A stretch of helices that mixes exposed hydrophobic side chains with charges of both signs poses a double problem: a binder must cover the greasy patches without burying any charge unpaired. Here that surface belongs to a DUF2293 domain-containing protein from Hyphomicrobiales, and the binder is a nanobody. All structures and effects below come from a structural model, so they are plausible but untested by experiment.

Target sequence: MPRTPRKERISRYSHAVVCQHVRKKHPGCPDFAVERIAAEIAGREWKGATLGRAVGIVMQSTLRHLMTEYETLLLHGIDREDARRRVQPKIEAMLAVWKRPPVSAGVVSR

Starting nanobody: EVQLVESGGGLVQAGGSLRLFCAASGFTVSLTNMAWLRQAPGKRREWVALINIFGGTAYAKSVKDRFTISRDNAKNTVSLQMNSLKPEDTAIYFCAKKDWEFDNTVYSWGQGTQVTVSS

Predicted complex (target, then binder):
């Protein structure tokens, strides 16, 4: 009985569609990251998630695991919550860079 | 499909050196975090070394300054140079693709290669 819609749909997103979405919404995202995000999203089924939500989830995890010291902190025994807290500012900074066009951004740092 | 094949293990005297190799297929090593783990008899598998996509490396305290992880992107391989070997380095060594599922670490690893260090 769906008085409130349930997010039980299973969705699949093609590699090409994900690439187009990421490049449109995050024009400063470098090509290797676009490829990695698209491969991750296209390689699985998504329950109750729009493409935008799937991209947001995978961008956060990709940045955390590949673009910060998160993995190194975990290997040295830092607990997960503390490691996440330590690297979150860098994730946010990189997301901000990725949202800007590379030509008109003016600042490509961090 | 992801495949990892370790080689280069063997018997070596304490103080000696050995170089391990890992041939990867089904993915590009330069686009993922790669690691070496080891498991000594009766012990849990433990992390040894990590190389990230930017070439940054990290090592367990017990092997720091003695072991060096590197990769060859053209050959799609990862290596572990092990110097100043000690008997406590005796273990099966595993090459691993270190990945994630949301916040959970996911490893894919090979069959391993035996390293035995005699005193």

Numbering is sequential along each chain, not an antibody scheme. Initially, binder L31 in the CDR1 loop and I53 and F54 in CDR2 cover target F32, L66 and M67. In CDR3, W100 lies against target R36, S61, T62, H65 and L66, amid salt bridges from binder K98, D99 and D103.

Round 1 changes F to I at position 54 and K to R at position 98, for a large predicted gain. Binder 54 leaves target M67 and only grazes K90. The arginine keeps the salt bridge to target E71 and also reaches L75, so its broader tip may serve both charge and packing. Neither substitution is isolated, and both enter the running best.

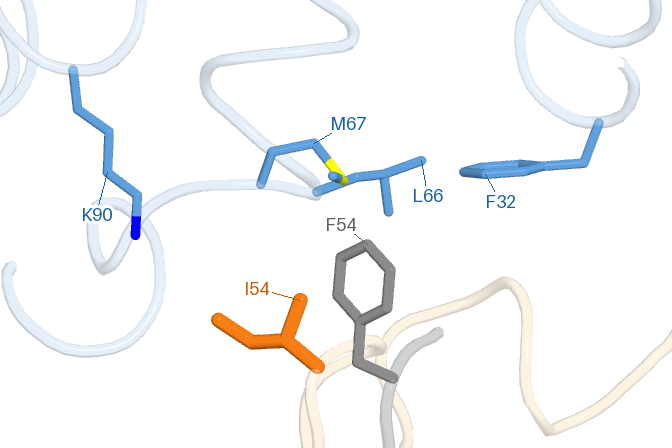
F to I at position 54 near target L66, M67 and K90, with the old side chain gray, the new orange and target residues blue. These views use one predicted model apiece and draw its polar contacts as dashes; the description keeps to bonds found in a majority of the models.

Round 2 tries I to V at position 53, R to L at 98, W to F at 100 and E to Y at 101. It comes out behind in the prediction. Leucine cannot pair with target E71, valine gives up target F32 and M67, and phenylalanine lacks the ring NH to hydrogen-bond with target S61.

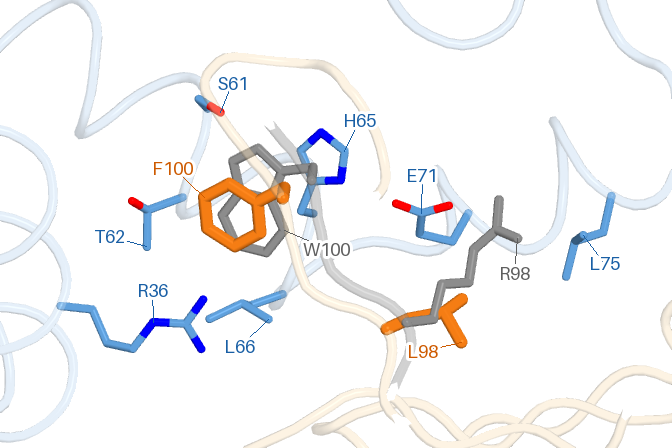
W to F at position 100 and R to L at 98, near target S61, H65 and E71.

Round 3 takes just R to L at position 98 and W to F at 100, and underperforms badly in silico. The model finds no reliable placement for the binder; removing two polar anchors is a possible cause.

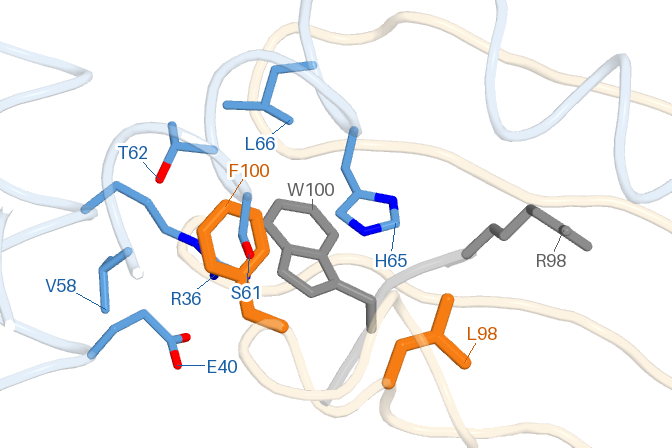
W to F at position 100 and R to L at 98, with target R36, S61 and H65.

In round 4, D to N at position 99 with W to F at 100 is expected to hurt. Neutral asparagine loses the salt bridge to target R36, while the smaller ring moves from its broad seat to target E40 and S61.

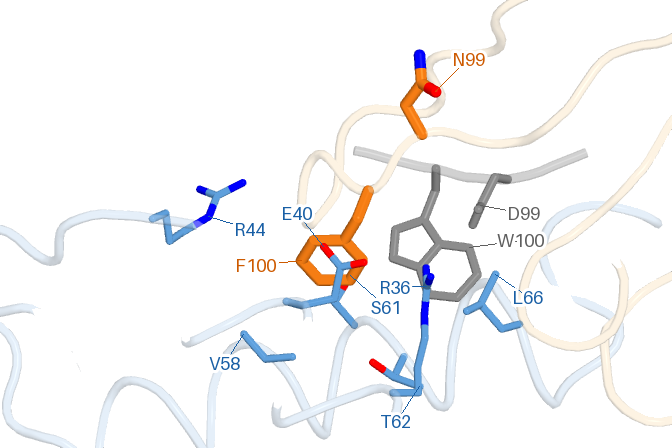
W to F at position 100 and D to N at 99, near target R36, E40 and S61.

Round 5 combines L to I at position 31, I to V at 53, R to E at 98 and Y to N at 107. The predicted loss is large, with no dependable pose. An acid at binder 98 would plausibly repel target E71.

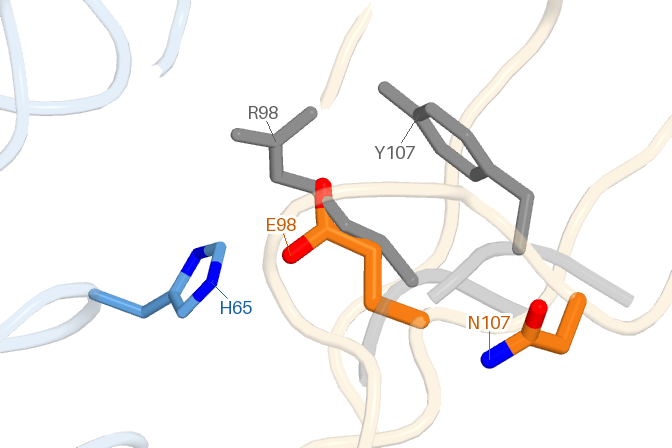
R to E at position 98 and Y to N at 107 with target H65, the old binder overlaid on the new pose.

Round 6, D to E at position 99 and F to T at 102, falls far behind in the prediction. Glutamate keeps the charge yet loses target R36, suggesting that reach matters too. Threonine also drops the ring's contact with target R44.

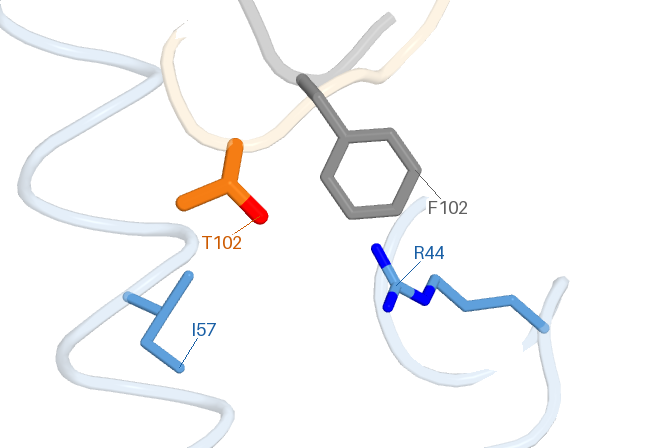
F to T at position 102, near target R44 and I57.

Round 7 brings R to Y at position 98 and D to L at 99, and is predicted to destabilize the complex severely. No clear pose emerges, perhaps because target E71 and R36 both lose their charged partners.

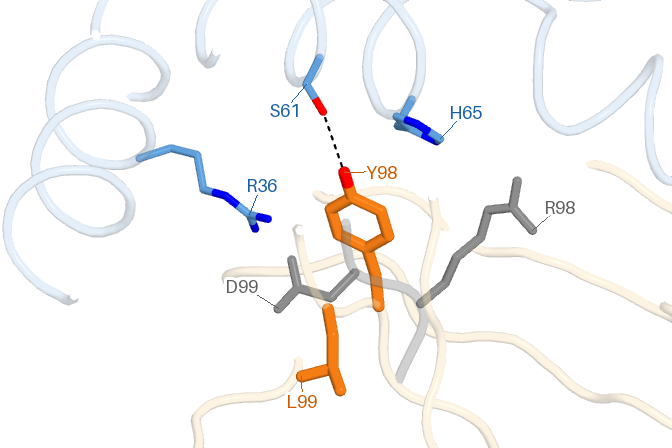
R to Y at position 98 and D to L at 99 with target R36, S61 and H65, the old binder overlaid on the new pose.

Round 8 pairs N to W at position 33 with W to H at 100, for a large predicted loss. Its placement is uncertain, but bulky tryptophan may not fit where binder N33 hydrogen-bonds to the backbone of target H65.

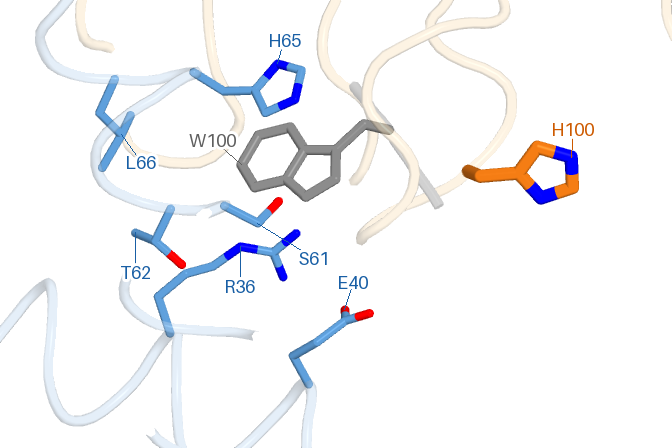
W to H at position 100, near target R36, S61 and H65.

Round 9 changes T to I at position 32, Y to L at 59, R to P at 98 and Y to F at 107. It underperforms heavily in silico. Binder P98 and F107 both press against target E71 with the salt bridge gone, probably covering a charge without compensating it.

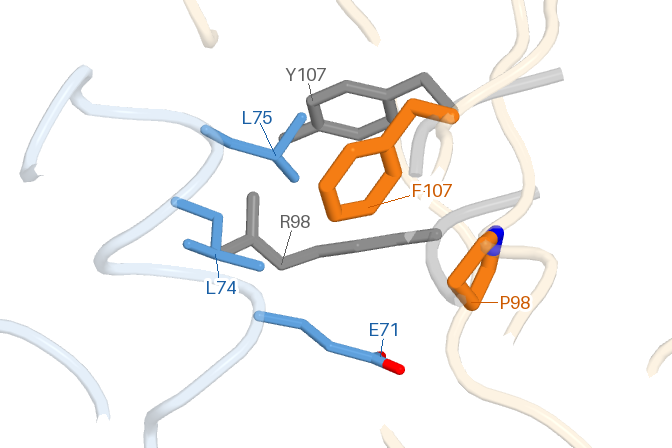
R to P at position 98 and Y to F at 107 with target E71, L74 and L75, the old binder overlaid on the new pose.

Round 10 tries L to W at position 31, T to Q at 32, R to K at 98 and D to W at 103, a set expected to hurt greatly. The model cannot settle on a pose. One suspect is the removal of binder D103, which pairs with target R64 and R84.

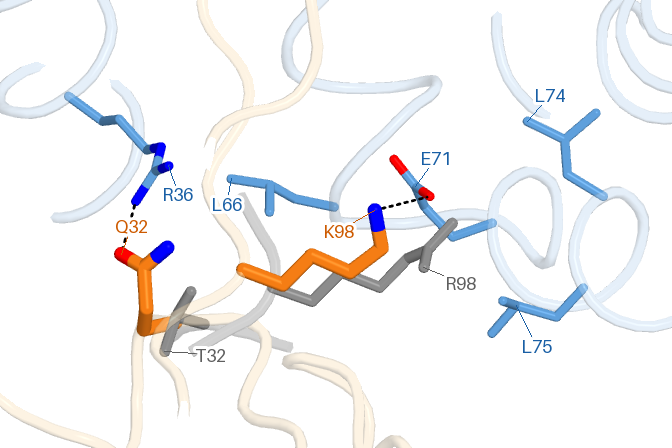
R to K at position 98 and T to Q at 32, near target R36, L66 and E71.

With I to V at position 53, R to L at 98, W to F at 100 and F to G at 102, round 11 comes out behind in the prediction. New hydrogen bonds, including binder G102 to target H65 and binder T105 to target E71, apparently do not repay the lost salt bridge and packing.

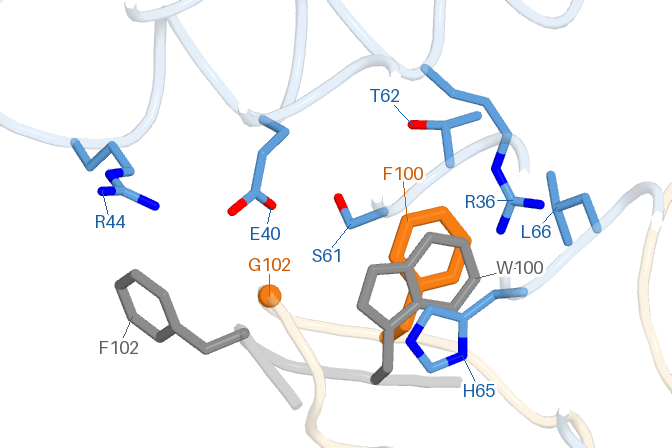
W to F at position 100 and F to G at 102, near target R44, S61 and H65.

Round 12 makes L to I at position 31, D to N at 99, F to G at 102 and Y to F at 107. The predicted loss is steep. The acid facing target R36 is again missing, but there is no trustworthy pose to explain the result.

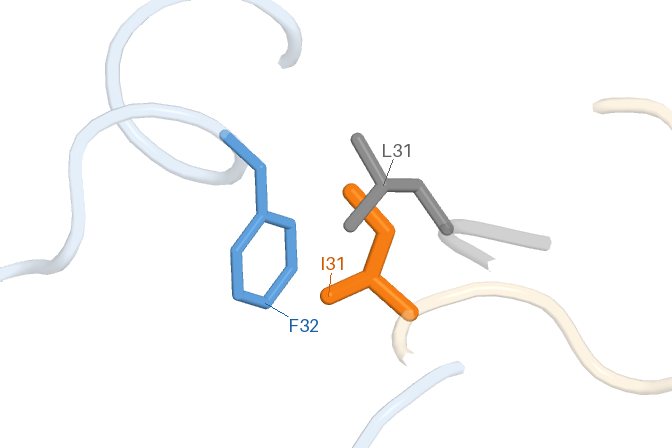
L to I at position 31, beside target F32.

Round 13, L to W at position 31 and F to Y at 102, is predicted to destabilize the complex strongly. The new tryptophan leans on target R36 instead of F32, while binder D99 and W100 both lose that arginine. The large ring may be displacing them.

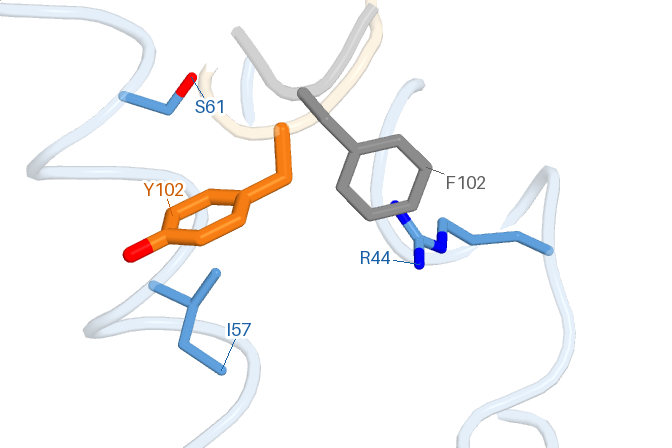
F to Y at position 102, near target R44, I57 and S61.

Round 14 applies I to V at position 53 and R to L at 98, and lands far behind in the prediction, without a credible pose. Rounds 2 and 11 include both substitutions yet suffer less, so the effects do not appear simply additive.

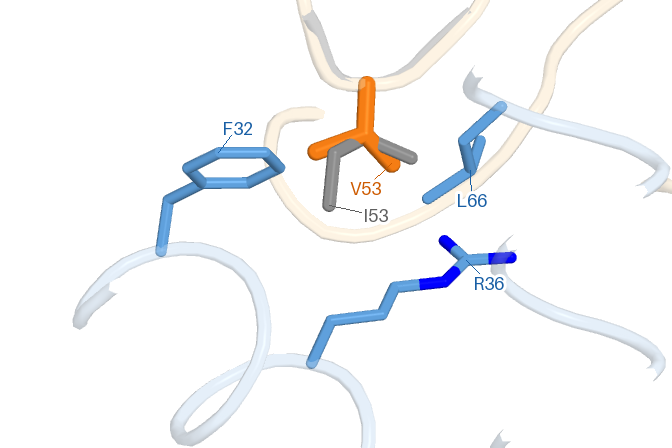
I to V at position 53 with target F32, R36 and L66, the old binder overlaid on the new pose.

In round 15, I to V at position 53 and F to N at 102 give a large predicted loss. Valine leaves target M67, and asparagine only brushes target S61. Although unchanged, binder D99 loses target R36 and binder W100 its hydrogen bond, which suggests a shifted CDR3.

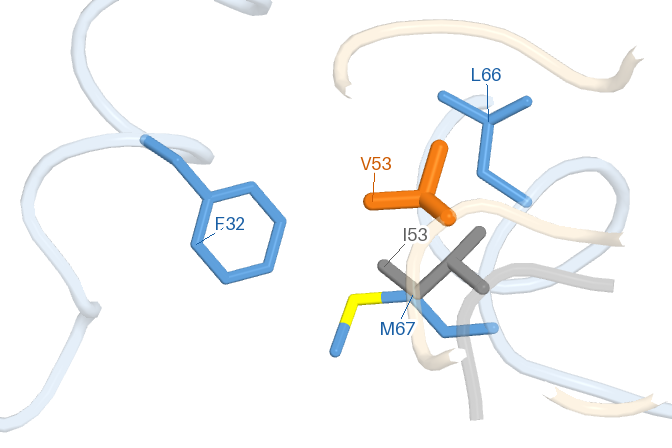
I to V at position 53, near target F32, L66 and M67.

Round 16 joins I to V at position 53 with D to N at 99 and underperforms sharply in silico. Valine gains a backbone hydrogen bond to target L66, but the bridge to target R36 disappears and binder W100 slips off target H65.

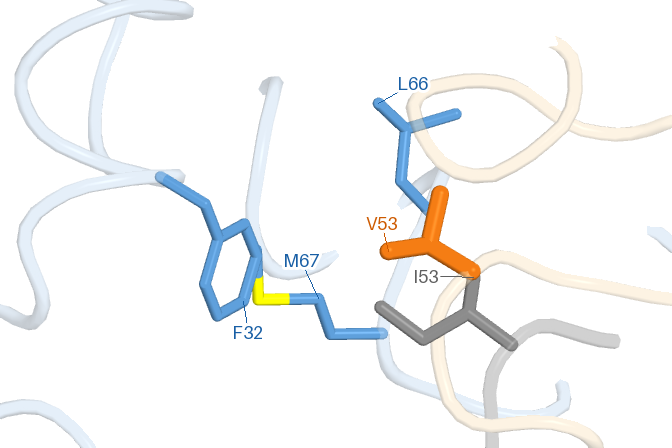
I to V at position 53, with target F32, L66 and M67.

Round 17 introduces I to L at position 53, Y to M at 59, W to M at 100 and T to R at 105. Together they are expected to hurt. The arginine adds packing against target E71 and L74, but methionine abandons target T62, H65 and L66, and binder D99 loses its salt bridge. The running best is still that of round 1.

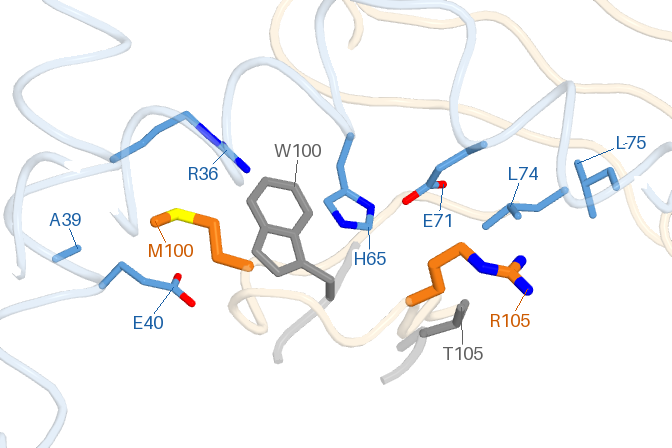
W to M at position 100 and T to R at 105 with target R36, E40 and E71, the old binder overlaid on the new pose.

Round 18 changes L to T at position 31 and I to V at 53, and comes out ahead in the prediction. Threonine still rests on target F32, while valine keeps only target L66. These contacts do not explain the gain, though no salt bridge is lost. Both substitutions join the running best.

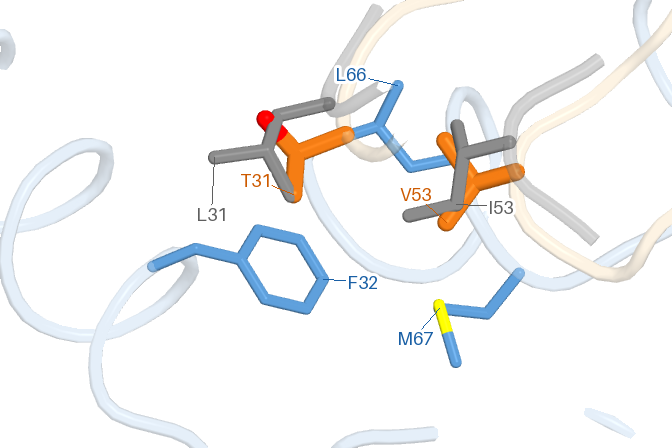
I to V at position 53 and L to T at 31, near target F32, L66 and M67.

Round 19 makes N to T at position 52, W to Y at 100, F to N at 102 and T to S at 105. It outperforms the running best in silico. Tyrosine releases target R36 and S61 but still covers T62, H65 and L66. Binder N102 now hydrogen-bonds to target R44, binder S105 to target E71, and binder T32 to target R36. Giving these charges polar partners may be the benefit, though no single substitution can take the credit. All four are kept.

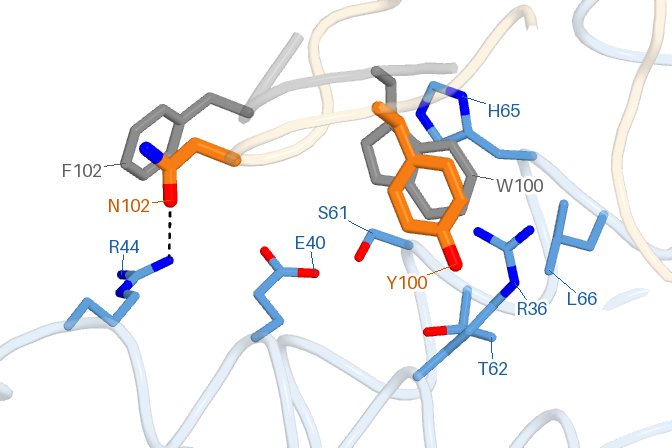
W to Y at position 100 and F to N at 102, near target R44, T62, H65 and L66.

The best design overall carries the substitutions of rounds 1, 18 and 19, and is far ahead of the start in the prediction.

Final nanobody: EVQLVESGGGLVQAGGSLRLFCAASGFTVSTTNMAWLRQAPGKRREWVALITVIGGTAYAKSVKDRFTISRDNAKNTVSLQMNSLKPEDTAIYFCAKRDYENDNSVYSWGQGTQVTVSS

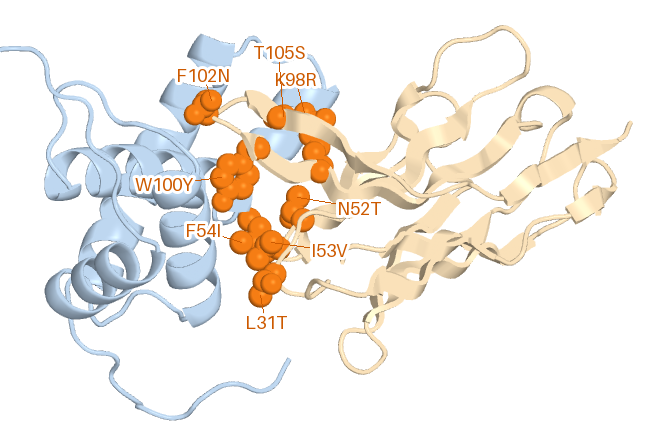
The final complex, with the target pale blue, the binder pale orange and side chains that differ from the start as orange spheres.

Against this target, the predictions favor a CDR3 with matched charges: arginine at 98 for target E71 and nearby L75, aspartate at 99 for target R36, and aspartate at 103 for target R64, R80 and R84. At binder 100 they favor tryptophan or tyrosine over target T62, H65 and L66. Small polar residues at binder 32, 33, 102 and 105 supply hydrogen bonds. Binder W47 and L50 cover target L75, while modest side chains at binder 31, 53 and 54 suffice for target F32, L66 and M67.

The predictions disfavor designs that remove or reverse those charges, lengthen the acid at binder 99, put tryptophan at 31 or 33, or put phenylalanine, histidine or methionine at 100. All these lessons come from grouped substitutions, and context matters: binder V53 and N102 each appear in large predicted losses, and belong to predicted gains only where the salt bridges survive.